# An antibody Fv against an archaeal HTH domain

The starting design was an antibody Fv modelled against an HTH domain-containing protein from Candidatus Aenigmatarchaeota archaeon. Its heavy chain (HC) reached across the target's helices and shared a loop near the C terminus with its light chain (LC).

Target: MKNNFRERILELLKSRPDGLTILDISIQLRANRNTITKYIYELSGAGVINQRRIGVAKLCSLSKYARRDK

Starting design: VH: EVKLQESGPSLVKPSQTLSLTCSVTGDSFSAKAWSWIRQFPGNRLEYMGFVLTETFINYNPSLKSRISITRDTSKNQYYLDLNSVTTEDTAVYYCANFRLQYWGQGTTVTVSS VL: DIELTQSPATLSVTPGNSVSISCRASQSLLDDDGKIRLFWYQQKSHESPRLLIKYASTLESGIPSRFSGSGSGTDFTLSINSVETEDLAVYFCQQGLILPATFGGGTKLEIK

The predicted pose of the binder on its target:
Amino acid sequence: MKNNFRERILELLKSRPDGLTILDISIQLRANRNTITKYIYELSGAGVINQRRIGVAKLCSLSKYARRDK
Amino acid sequence: EVKLQESGPSLVKPSQTLSLTCSVTGDSFSAKAWSWIRQFPGNRLEYMGFVLTETFINYNPSLKSRISITRDTSKNQYYLDLNSVTTEDTAVYYCANFRLQYWGQGTTVTVSS
Amino acid sequence: DIELTQSPATLSVTPGNSVSISCRASQSLLDDDGKIRLFWYQQKSHESPRLLIKYASTLESGIPSRFSGSGSGTDFTLSINSVETEDLAVYFCQQGLILPATFGGGTKLEIK
């Protein structure tokens, strides 16, 4: 069965504009952390996701440029 | 190296649909987002939108009712459809990656009777 | 939309002299990740735009070091030190902070 983690990550981050850590994402999607890291690297490299540091945490969020208006 | 190439008709009649294809080589097409930009006579550049997946697409609000951007990952191609064109849609049309780092050479589309 | 205002519209220079091109944004271009989403492009006649400067001040790979960018917030400058005849082009700033991406109106650099 083909996994759609790319779309699931994007949809999750759309609902969480303040961002989530890779650990948070892996827990919420019930997925291996290394798998989520791979997709986060891919999406970040494309410019769709930003990563930023807040204290000790590194948060992933949709770039403002990639966000869909409703 | 990423290479993008636009193709499609150079002349379109008013009220018809302008349809363009961008062919992409040298990159992981299905994993990345791809953009359309146009440049009017007089040099003004307008960003039109991007496609990342079949369900993750964004359009310039000024074009929202007329524009469709789609892709075919089996062909490494993505497409622009612009409906109900007028002479004001006459421009050079560019495809580019999401970060606007790599651009095609552009294709001139003239909307005229 | 974020408006970008470039000045001057046209600039004429003798080779070897230096020039600066201004771009002013209608709002701050600083993103939540600390990056400034301002980019500079060069467009020669009958060519597509070529990226020169990313994130306001970072030189794109393969671009001559005589090009540089500076600024923060809303005010940005592209500088060309010791202009060469090959620098004849129109120069654009572009913001990539908020959709739709927008471009400045362009600055035409003419060589005397």
């Amino acid at each position: 069965m083909k996994n759609n983690f790319r779309e699931r990550i994007l949809e999750l981050l759309k609902s969480r504009p303040d961002g989530l850590t890779i650990l948070d994402i892996s827990i919420q999607l019930r997925a291996n952390r290394n798998t989520i890291t791979k997709y986060i690297y891919e999406l970040s490299g494309a410019g769709v996701i930003n990563q930023r540091r807040i204290g000790v945490a590194k948060l992933c969020s949709l770039s403002k440029y990639a966000r869909r208006d409703k | 190296e990423v290479k993008l190439q636009e193709s499609g008709p150079s002349l379109v009649k008013p009220s018809q649909t302008l349809s363009l294809t961008c062919s992409v080589t040298g990159d992981s097409f299905s994993a990345k987002a791809w953009s359309w930009i146009r440049q009017f006579p007089g040099n003004r550049l307008e960003y039109m939108g991007f496609v990342l997946t079949e369900t993750f697409i964004n359009y310039n609000p000024s074009l929202k009712s007329r524009i469709s951007i789609t892709r075919d990952t089996s062909k490494n191609q993505y497409y622009l459809d612009l409906n109900s064109v007028t002479t004001e849609d006459t421009a050079v049309y560019y495809c580019a990656n999401f970060r606007l780092q790599y651009w095609g050479q552009g294709t001139t589309v003239t909307v005229s009777s | 939309d974020i408006e970008l205002t470039q000045s001057p519209a046209t600039l004429s220079v003798t080779p070897g002299n230096s020039v600066s091109i201004s771009c002013r944004a209608s709002q701050s271009l600083l993103d939540d990740d600390g990056k400034i989403r301002l980019f500079w492009y060069q467009q020669k006649s009958h060519e597509s735009p070529r990226l020169l400067i990313k994130y306001a001040s970072t030189l794109e790979s393969g671009i001559p070091s005589r090009f540089s960018g500076s600024g923060s917030g809303t005010d940005f400058t592209l500088s060309i030190n010791s202009v060469e005849t090959e620098d004849l082009a129109v120069y654009f700033c572009q913001q990539g902070l908020i959709l739709p991406a927008t471009f400045g109106g362009g600055t035409k650099l003419e060589i005397k």

Numbering runs sequentially along each chain rather than following an antibody scheme. All structures and binding effects here were computed and would need experiments to confirm them.

CDR-H2 lay against target Glu7, Leu10 and Val48, while CDR-H3 covered target Ser44 to Val48, where a helix runs into a short loop. In the target's Lys64 to Arg68 loop, Tyr65 was surrounded by HC Tyr47, HC Phe98 and CDR-L3.

## CDR-H3 and its neighbours around target Gly47

The first mutant was HC R99V, replacing an arginine that hydrogen bonded to the backbone of target Ser44 and Gly45. This change was predicted to disfavor binding and was dropped. No reliable pose emerged. Valine's side chain cannot donate hydrogen bonds, and the starting design may have depended on them.

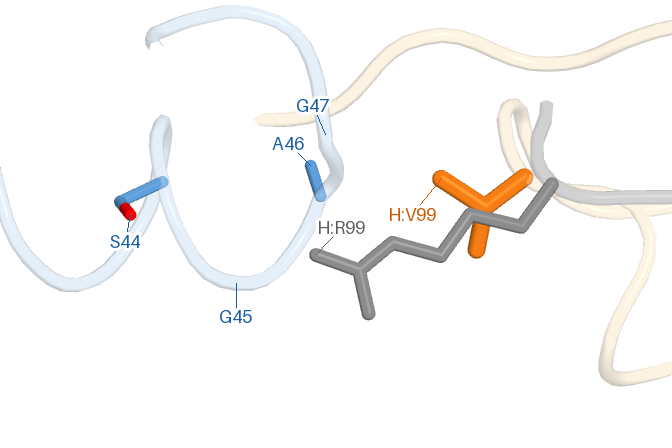
HC R99V beside target Ser44 to Gly47, with the old side chain gray, the new one orange and target residues blue. Dashes in these pictures mark polar contacts in a single prediction; the text goes by what most predictions agree on, which may be fewer bonds.

Next came HC K32G, HC F98H and LC D31E. HC Lys32 had rested on target Ala46, HC Phe98 on target Gly47, Val48, Tyr65 and Ala66, and LC Asp31 had grazed target Asn50 and Lys64. Together the changes raised predicted affinity greatly, making this the best design so far. HC His98 kept target Gly47 and Tyr65, HC Gly32 only brushed Ala46, LC Glu31 settled against Lys64, and HC Arg99 gained Gly47. Removing a lysine may have suited this basic target, but no change was tested alone.

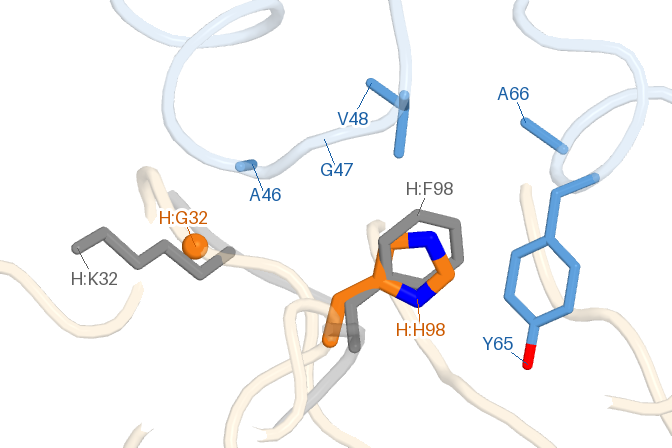
HC F98H and K32G with target Ala46, Gly47, Val48, Tyr65 and Ala66.

On that background, HC R99N was paired with LC G96E. The arginine contacted target Ser44, Gly45 and Gly47, and the glycine just reached target Tyr65. Were the binder to take on both, the expected result would be a large loss of binding, so neither was kept. The complex could not be placed reliably. Asparagine may have been too short, or glutamate may have crowded target Tyr65.

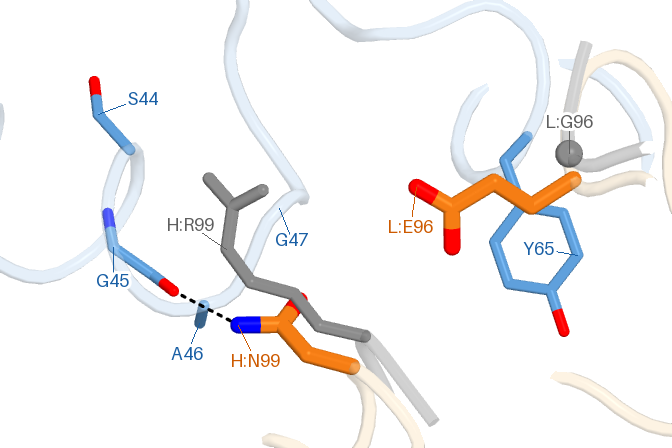
HC R99N and LC G96E with target Ser44 to Gly47 and Tyr65.

## The light chain at target Lys64 and Tyr65

Two reversions, HC H98F and LC E31D, came with LC L99G. The histidine had touched target Gly47 and Tyr65, the glutamate Lys64, and the leucine Tyr65 and Arg68. The computed verdict was roughly neutral, and the best design so far stood. HC Phe98 regained target Val48, LC Asp31 formed a salt bridge with target Lys64, and LC Gly99 made only glancing contact. Gains may have offset losses, and HC His98 and LC Glu31 did not appear essential here.

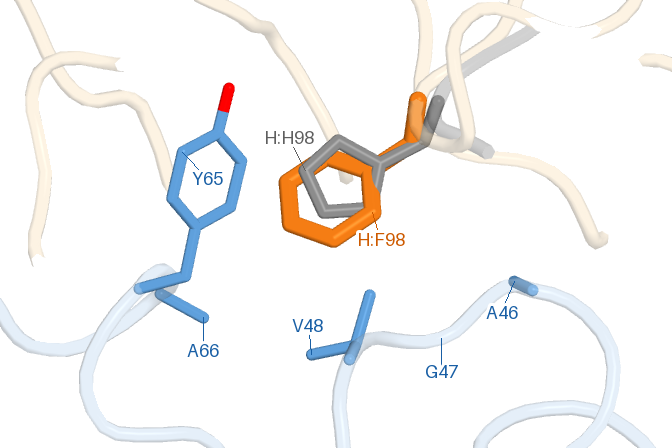
HC H98F with target Ala46 to Val48, Tyr65 and Ala66.

LC E31D was then combined with LC R37L and LC L97I. LC Glu31 lay against target Lys64, LC Arg37 hydrogen bonded to target Asn50, and LC Leu97 touched target Lys64 while pairing backbones with Tyr65. In this variant the modelled interaction was greatly weakened, and it was discarded. There was no dependable pose. Since LC Asp31 had been accommodated before, suspicion fell on the lost arginine bond or on isoleucine's branching near the backbone.

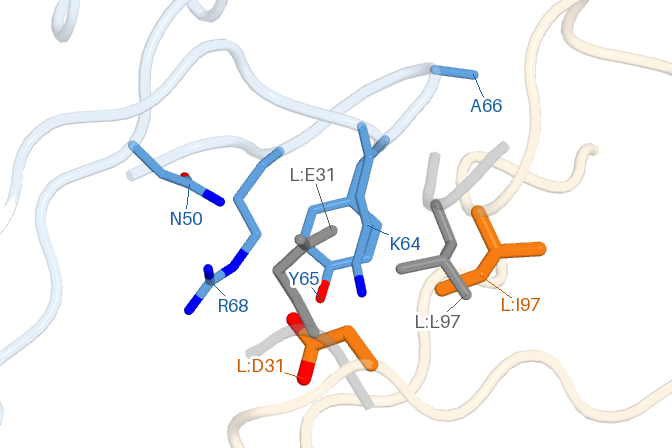
LC E31D and L97I with target Asn50, Lys64, Tyr65, Ala66 and Arg68.

## CDR-H2 along the target backbone

HC N58Q lengthened an amide side chain that hydrogen bonded to the backbone of target Ala66. Predicted binding was about unchanged from the best design so far, so asparagine stayed. Glutamine made the same bond, suggesting that this version of the interface had room for the extra methylene.

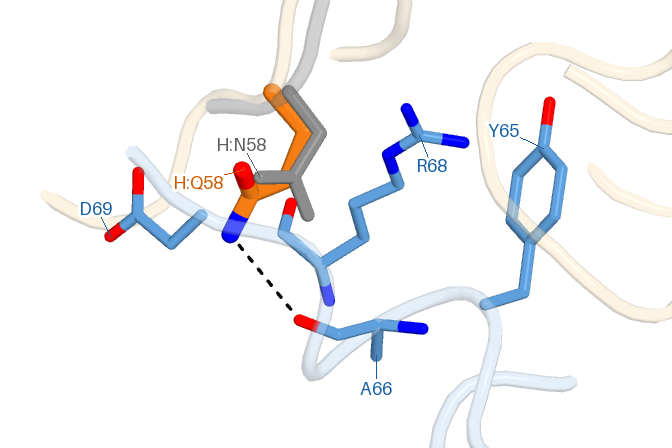
HC N58Q with target Tyr65, Ala66, Arg68 and Asp69.

Another mutant carried HC N58D, HC H98T and LC L97D. The old residues held, respectively, the backbone of target Ala66, target Gly47 and Tyr65, and target Lys64 and Tyr65. The set was predicted to strongly disfavor binding and was rejected. Without a trustworthy pose the cause remained open, although aspartate lacks asparagine's hydrogen bond donor, and the other changes removed packing surface near target Tyr65.

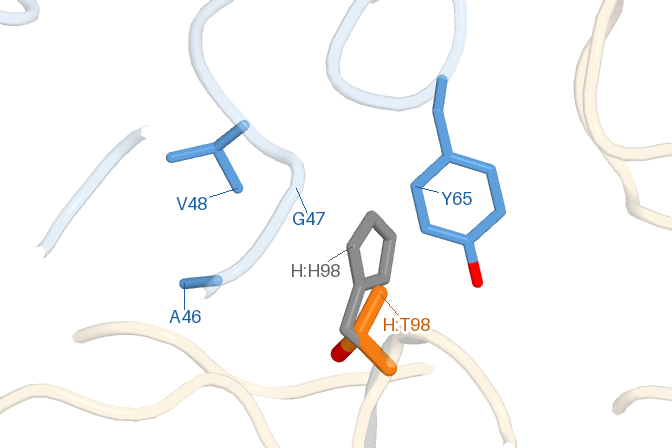
HC H98T with target Ala46 to Val48 and Tyr65.

## The heavy chain over the helices

HC S30I, A31Y and F50W all added bulk. The serine's backbone had bonded to target Arg6, the alanine had touched target Glu42, and the phenylalanine target Ala66. The changes lowered predicted affinity and were not kept. HC Ile30 retained its bond, HC Tyr31 added target Arg6, and HC Trp50 added target Val48 and Tyr65, but HC Asn58 lost its bond to target Ala66. The larger residues may have shifted that loop, outweighing the added contact.

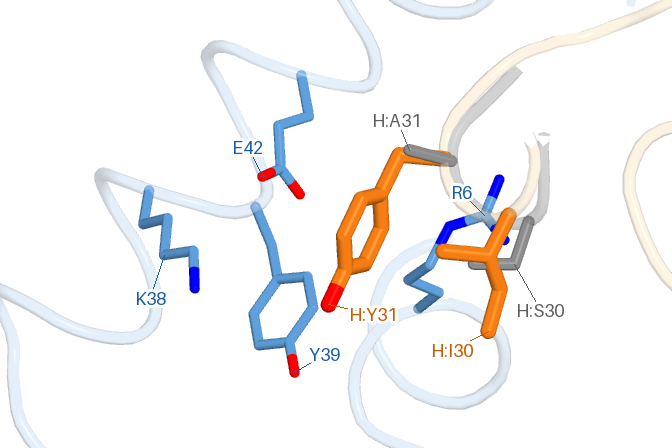
HC A31Y and S30I with target Arg6, Lys38, Tyr39 and Glu42.

HC E54K was tried with HC R99V. HC Glu54 sat near the like-charged target Glu7, and HC Arg99 still held target Ser44, Gly45 and Gly47. The expected result was improved binding, and this became the best design so far. HC Lys54 made no steady contact and HC Val99 only skimmed the target, but HC His98 gained hydrogen bonds with target Tyr65. HC Asn58 switched to the backbone of target Arg67, and HC Arg71 no longer sat near target Arg6. Relief of charge repulsion was a plausible reason. Valine's earlier setback might have been offset by E54K or by the changes kept since.

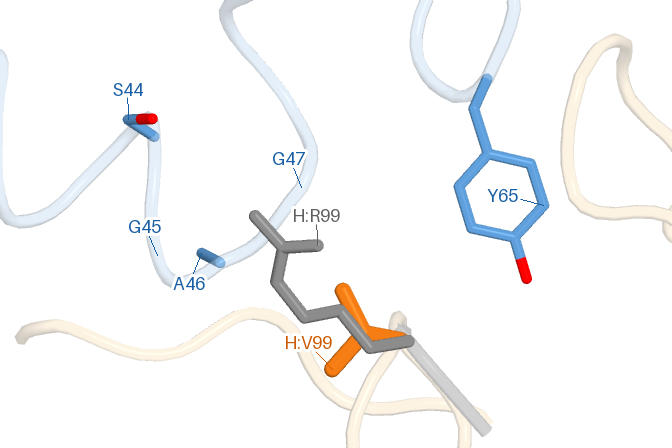
HC R99V with target Ser44 to Gly47 and Tyr65.

## CDR-L3 and the basic rim

From there, HC S30R, LC E31R and LC L97Q were made together. The serine had grazed target Arg6, the glutamate had hydrogen bonded to target Asn50, and the leucine had paired backbones with target Tyr65. The computed verdict was a large loss, and the mutant was dropped. It had no convincing pose, perhaps because the new arginines were repelled near target Arg6 and Lys64.

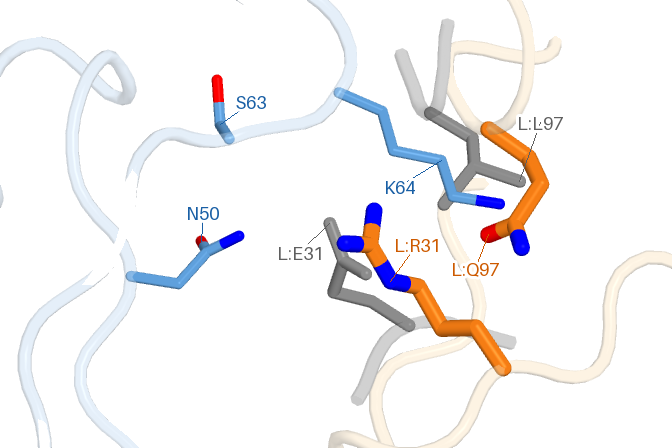
LC E31R and L97Q with target Asn50, Ser63 and Lys64.

LC L99F replaced a leucine that paired backbones with target Lys64 and lay against target Tyr65 and Ala66. The modelled interaction was strengthened, and the change was carried forward. Phenylalanine kept the backbone bond and the Tyr65 contact, while HC Asn58 returned from target Arg67 to Ala66. An aromatic ring probably fitted the tyrosine better.

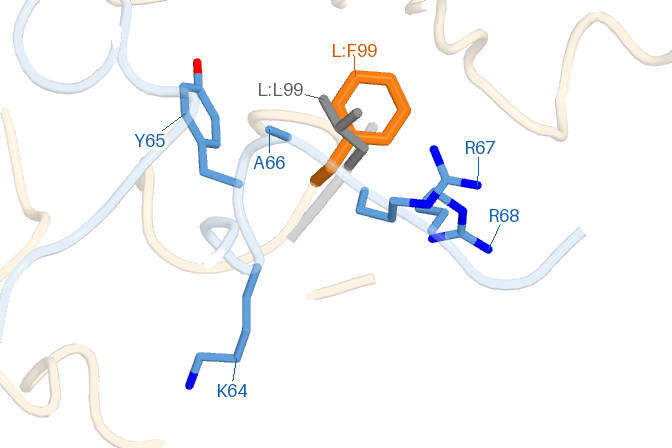
LC L99F with target Lys64 to Arg68.

## CDR-H2 from target Glu7 to Ala66

HC T53L came with LC L97D and LC I98E. The threonine had rested on target Glu7, and both LC residues on target Lys64. Predicted binding was much weaker than for the best design so far, and nothing was kept. No clear pose formed. Acids beside a lysine look attractive, but they may have sacrificed packing along its aliphatic stem, and the threonine change could also have contributed.

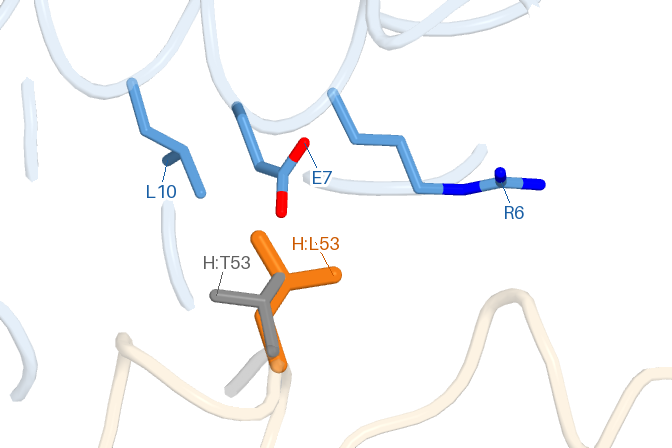
HC T53L with target Arg6, Glu7 and Leu10.

HC T53A alone trimmed the same side chain facing target Glu7. It was predicted to strongly disfavor binding and was set aside. The pose was again uncertain. Threonine's small, branched, polar shape may have suited the helix surface or supported CDR-H2 itself.

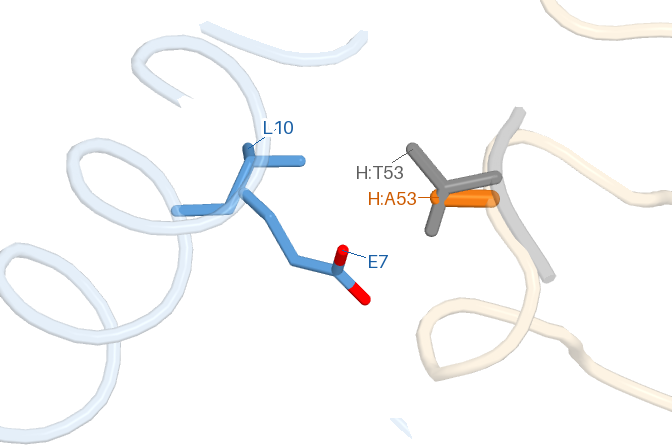
HC T53A with target Glu7 and Leu10.

HC T53A was then joined by HC N58Q, altering the residues against target Glu7 and the Ala66 backbone. The pair sharply lowered predicted affinity and was rejected. This time alanine still touched target Glu7, and glutamine bonded to the target backbone from Tyr65 to Arg67. However, HC His98 lost its hydrogen bonds with target Tyr65, and HC Phe50 left target Ala66. The new bonds apparently did not compensate.

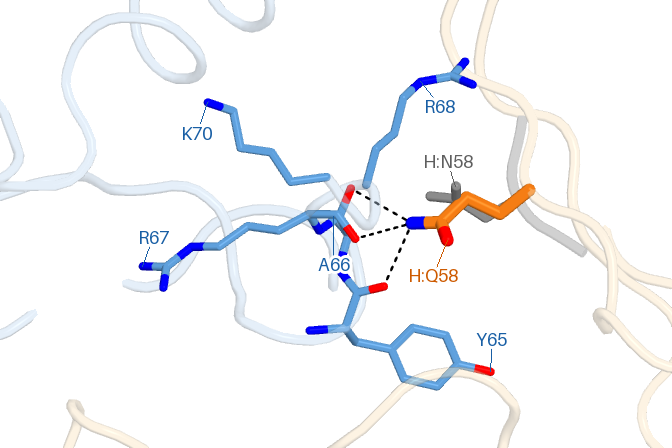
HC N58Q with target Tyr65 to Arg68 and Lys70.

HC N58Q was also retested alone, again replacing the asparagine bonded to target Ala66. On this background, the expected result was a large loss of binding, so asparagine remained. Glutamine kept that bond, but the same HC His98 and Phe50 contacts vanished, despite LC gains at target Lys64. The longer side chain seemed to disrupt HC His98 bonds that had not yet formed when it was tolerated.

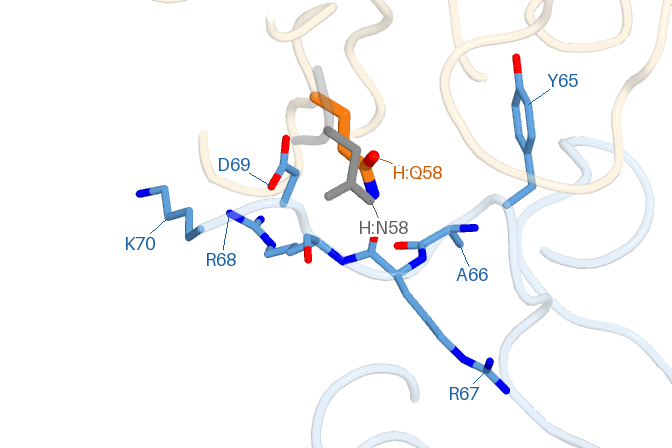
HC N58Q with target Tyr65 to Lys70.

HC L52F and HC I57L were combined with the reversion LC F99L. HC Leu52 had touched target Val48, HC Ile57 had no steady contact, and LC Phe99 held target Lys64 and Tyr65. The computed verdict was a loss, and the mutant was not kept. HC Phe52 spread onto target Arg6, Leu10 and Leu43, but LC Leu99 lacked the backbone bond to target Lys64, and HC Asn58 moved to target Arg67. Undoing the favorable L99F probably explained at least part of this.

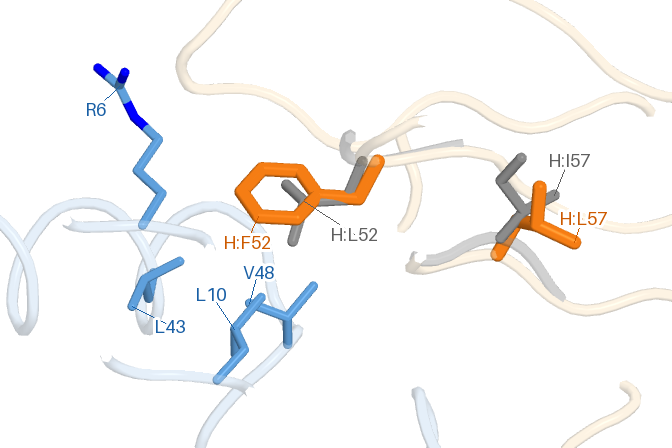
HC L52F and I57L with target Arg6, Leu10, Leu43 and Val48.

## The whole interface

The best design overall carried HC K32G, E54K, F98H and R99V with LC D31E and L99F. It had a confidently modelled interface and was predicted to bind far better than the start.

Final design: VH: EVKLQESGPSLVKPSQTLSLTCSVTGDSFSAGAWSWIRQFPGNRLEYMGFVLTKTFINYNPSLKSRISITRDTSKNQYYLDLNSVTTEDTAVYYCANHVLQYWGQGTTVTVSS VL: DIELTQSPATLSVTPGNSVSISCRASQSLLEDDGKIRLFWYQQKSHESPRLLIKYASTLESGIPSRFSGSGSGTDFTLSINSVETEDLAVYFCQQGLIFPATFGGGTKLEIK

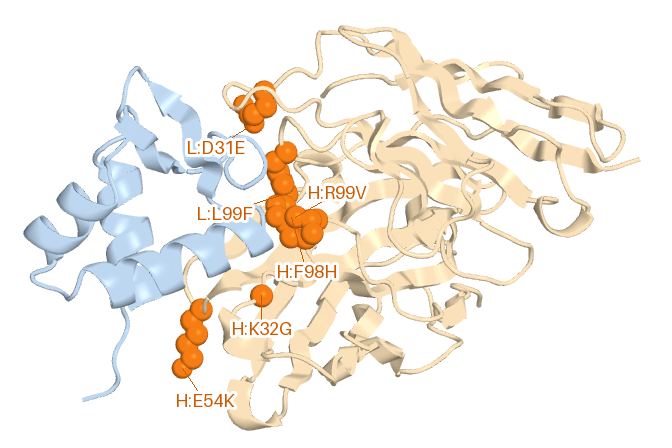
The final complex, with the target pale blue, the binder pale orange and side chains that differ from the start as orange spheres.

The predictions favored a binder gripping the target's Lys64 to Arg68 loop with both chains. That meant rings at HC 98 and LC 99 against target Tyr65, asparagine at HC 58 for the Ala66 backbone, and aliphatic LC 97 and 98 with an acid at LC 31 around target Lys64. Elsewhere, the favored design kept HC Thr53 on target Glu7 and hydrophobic HC Phe50, Leu52 and Phe56 over target Ala66, Val48 and Leu10. Glycine at HC 32, lysine at HC 54 and valine at HC 99 were favored only within combinations.

The clearest changes to avoid were alanine at HC 53 and, in the final interface, glutamine at HC 58. The predictions also disfavored combinations that replaced LC Leu97, put arginines near the target's basic residues or enlarged the HC side chains over the helices, even when that bulk added contacts.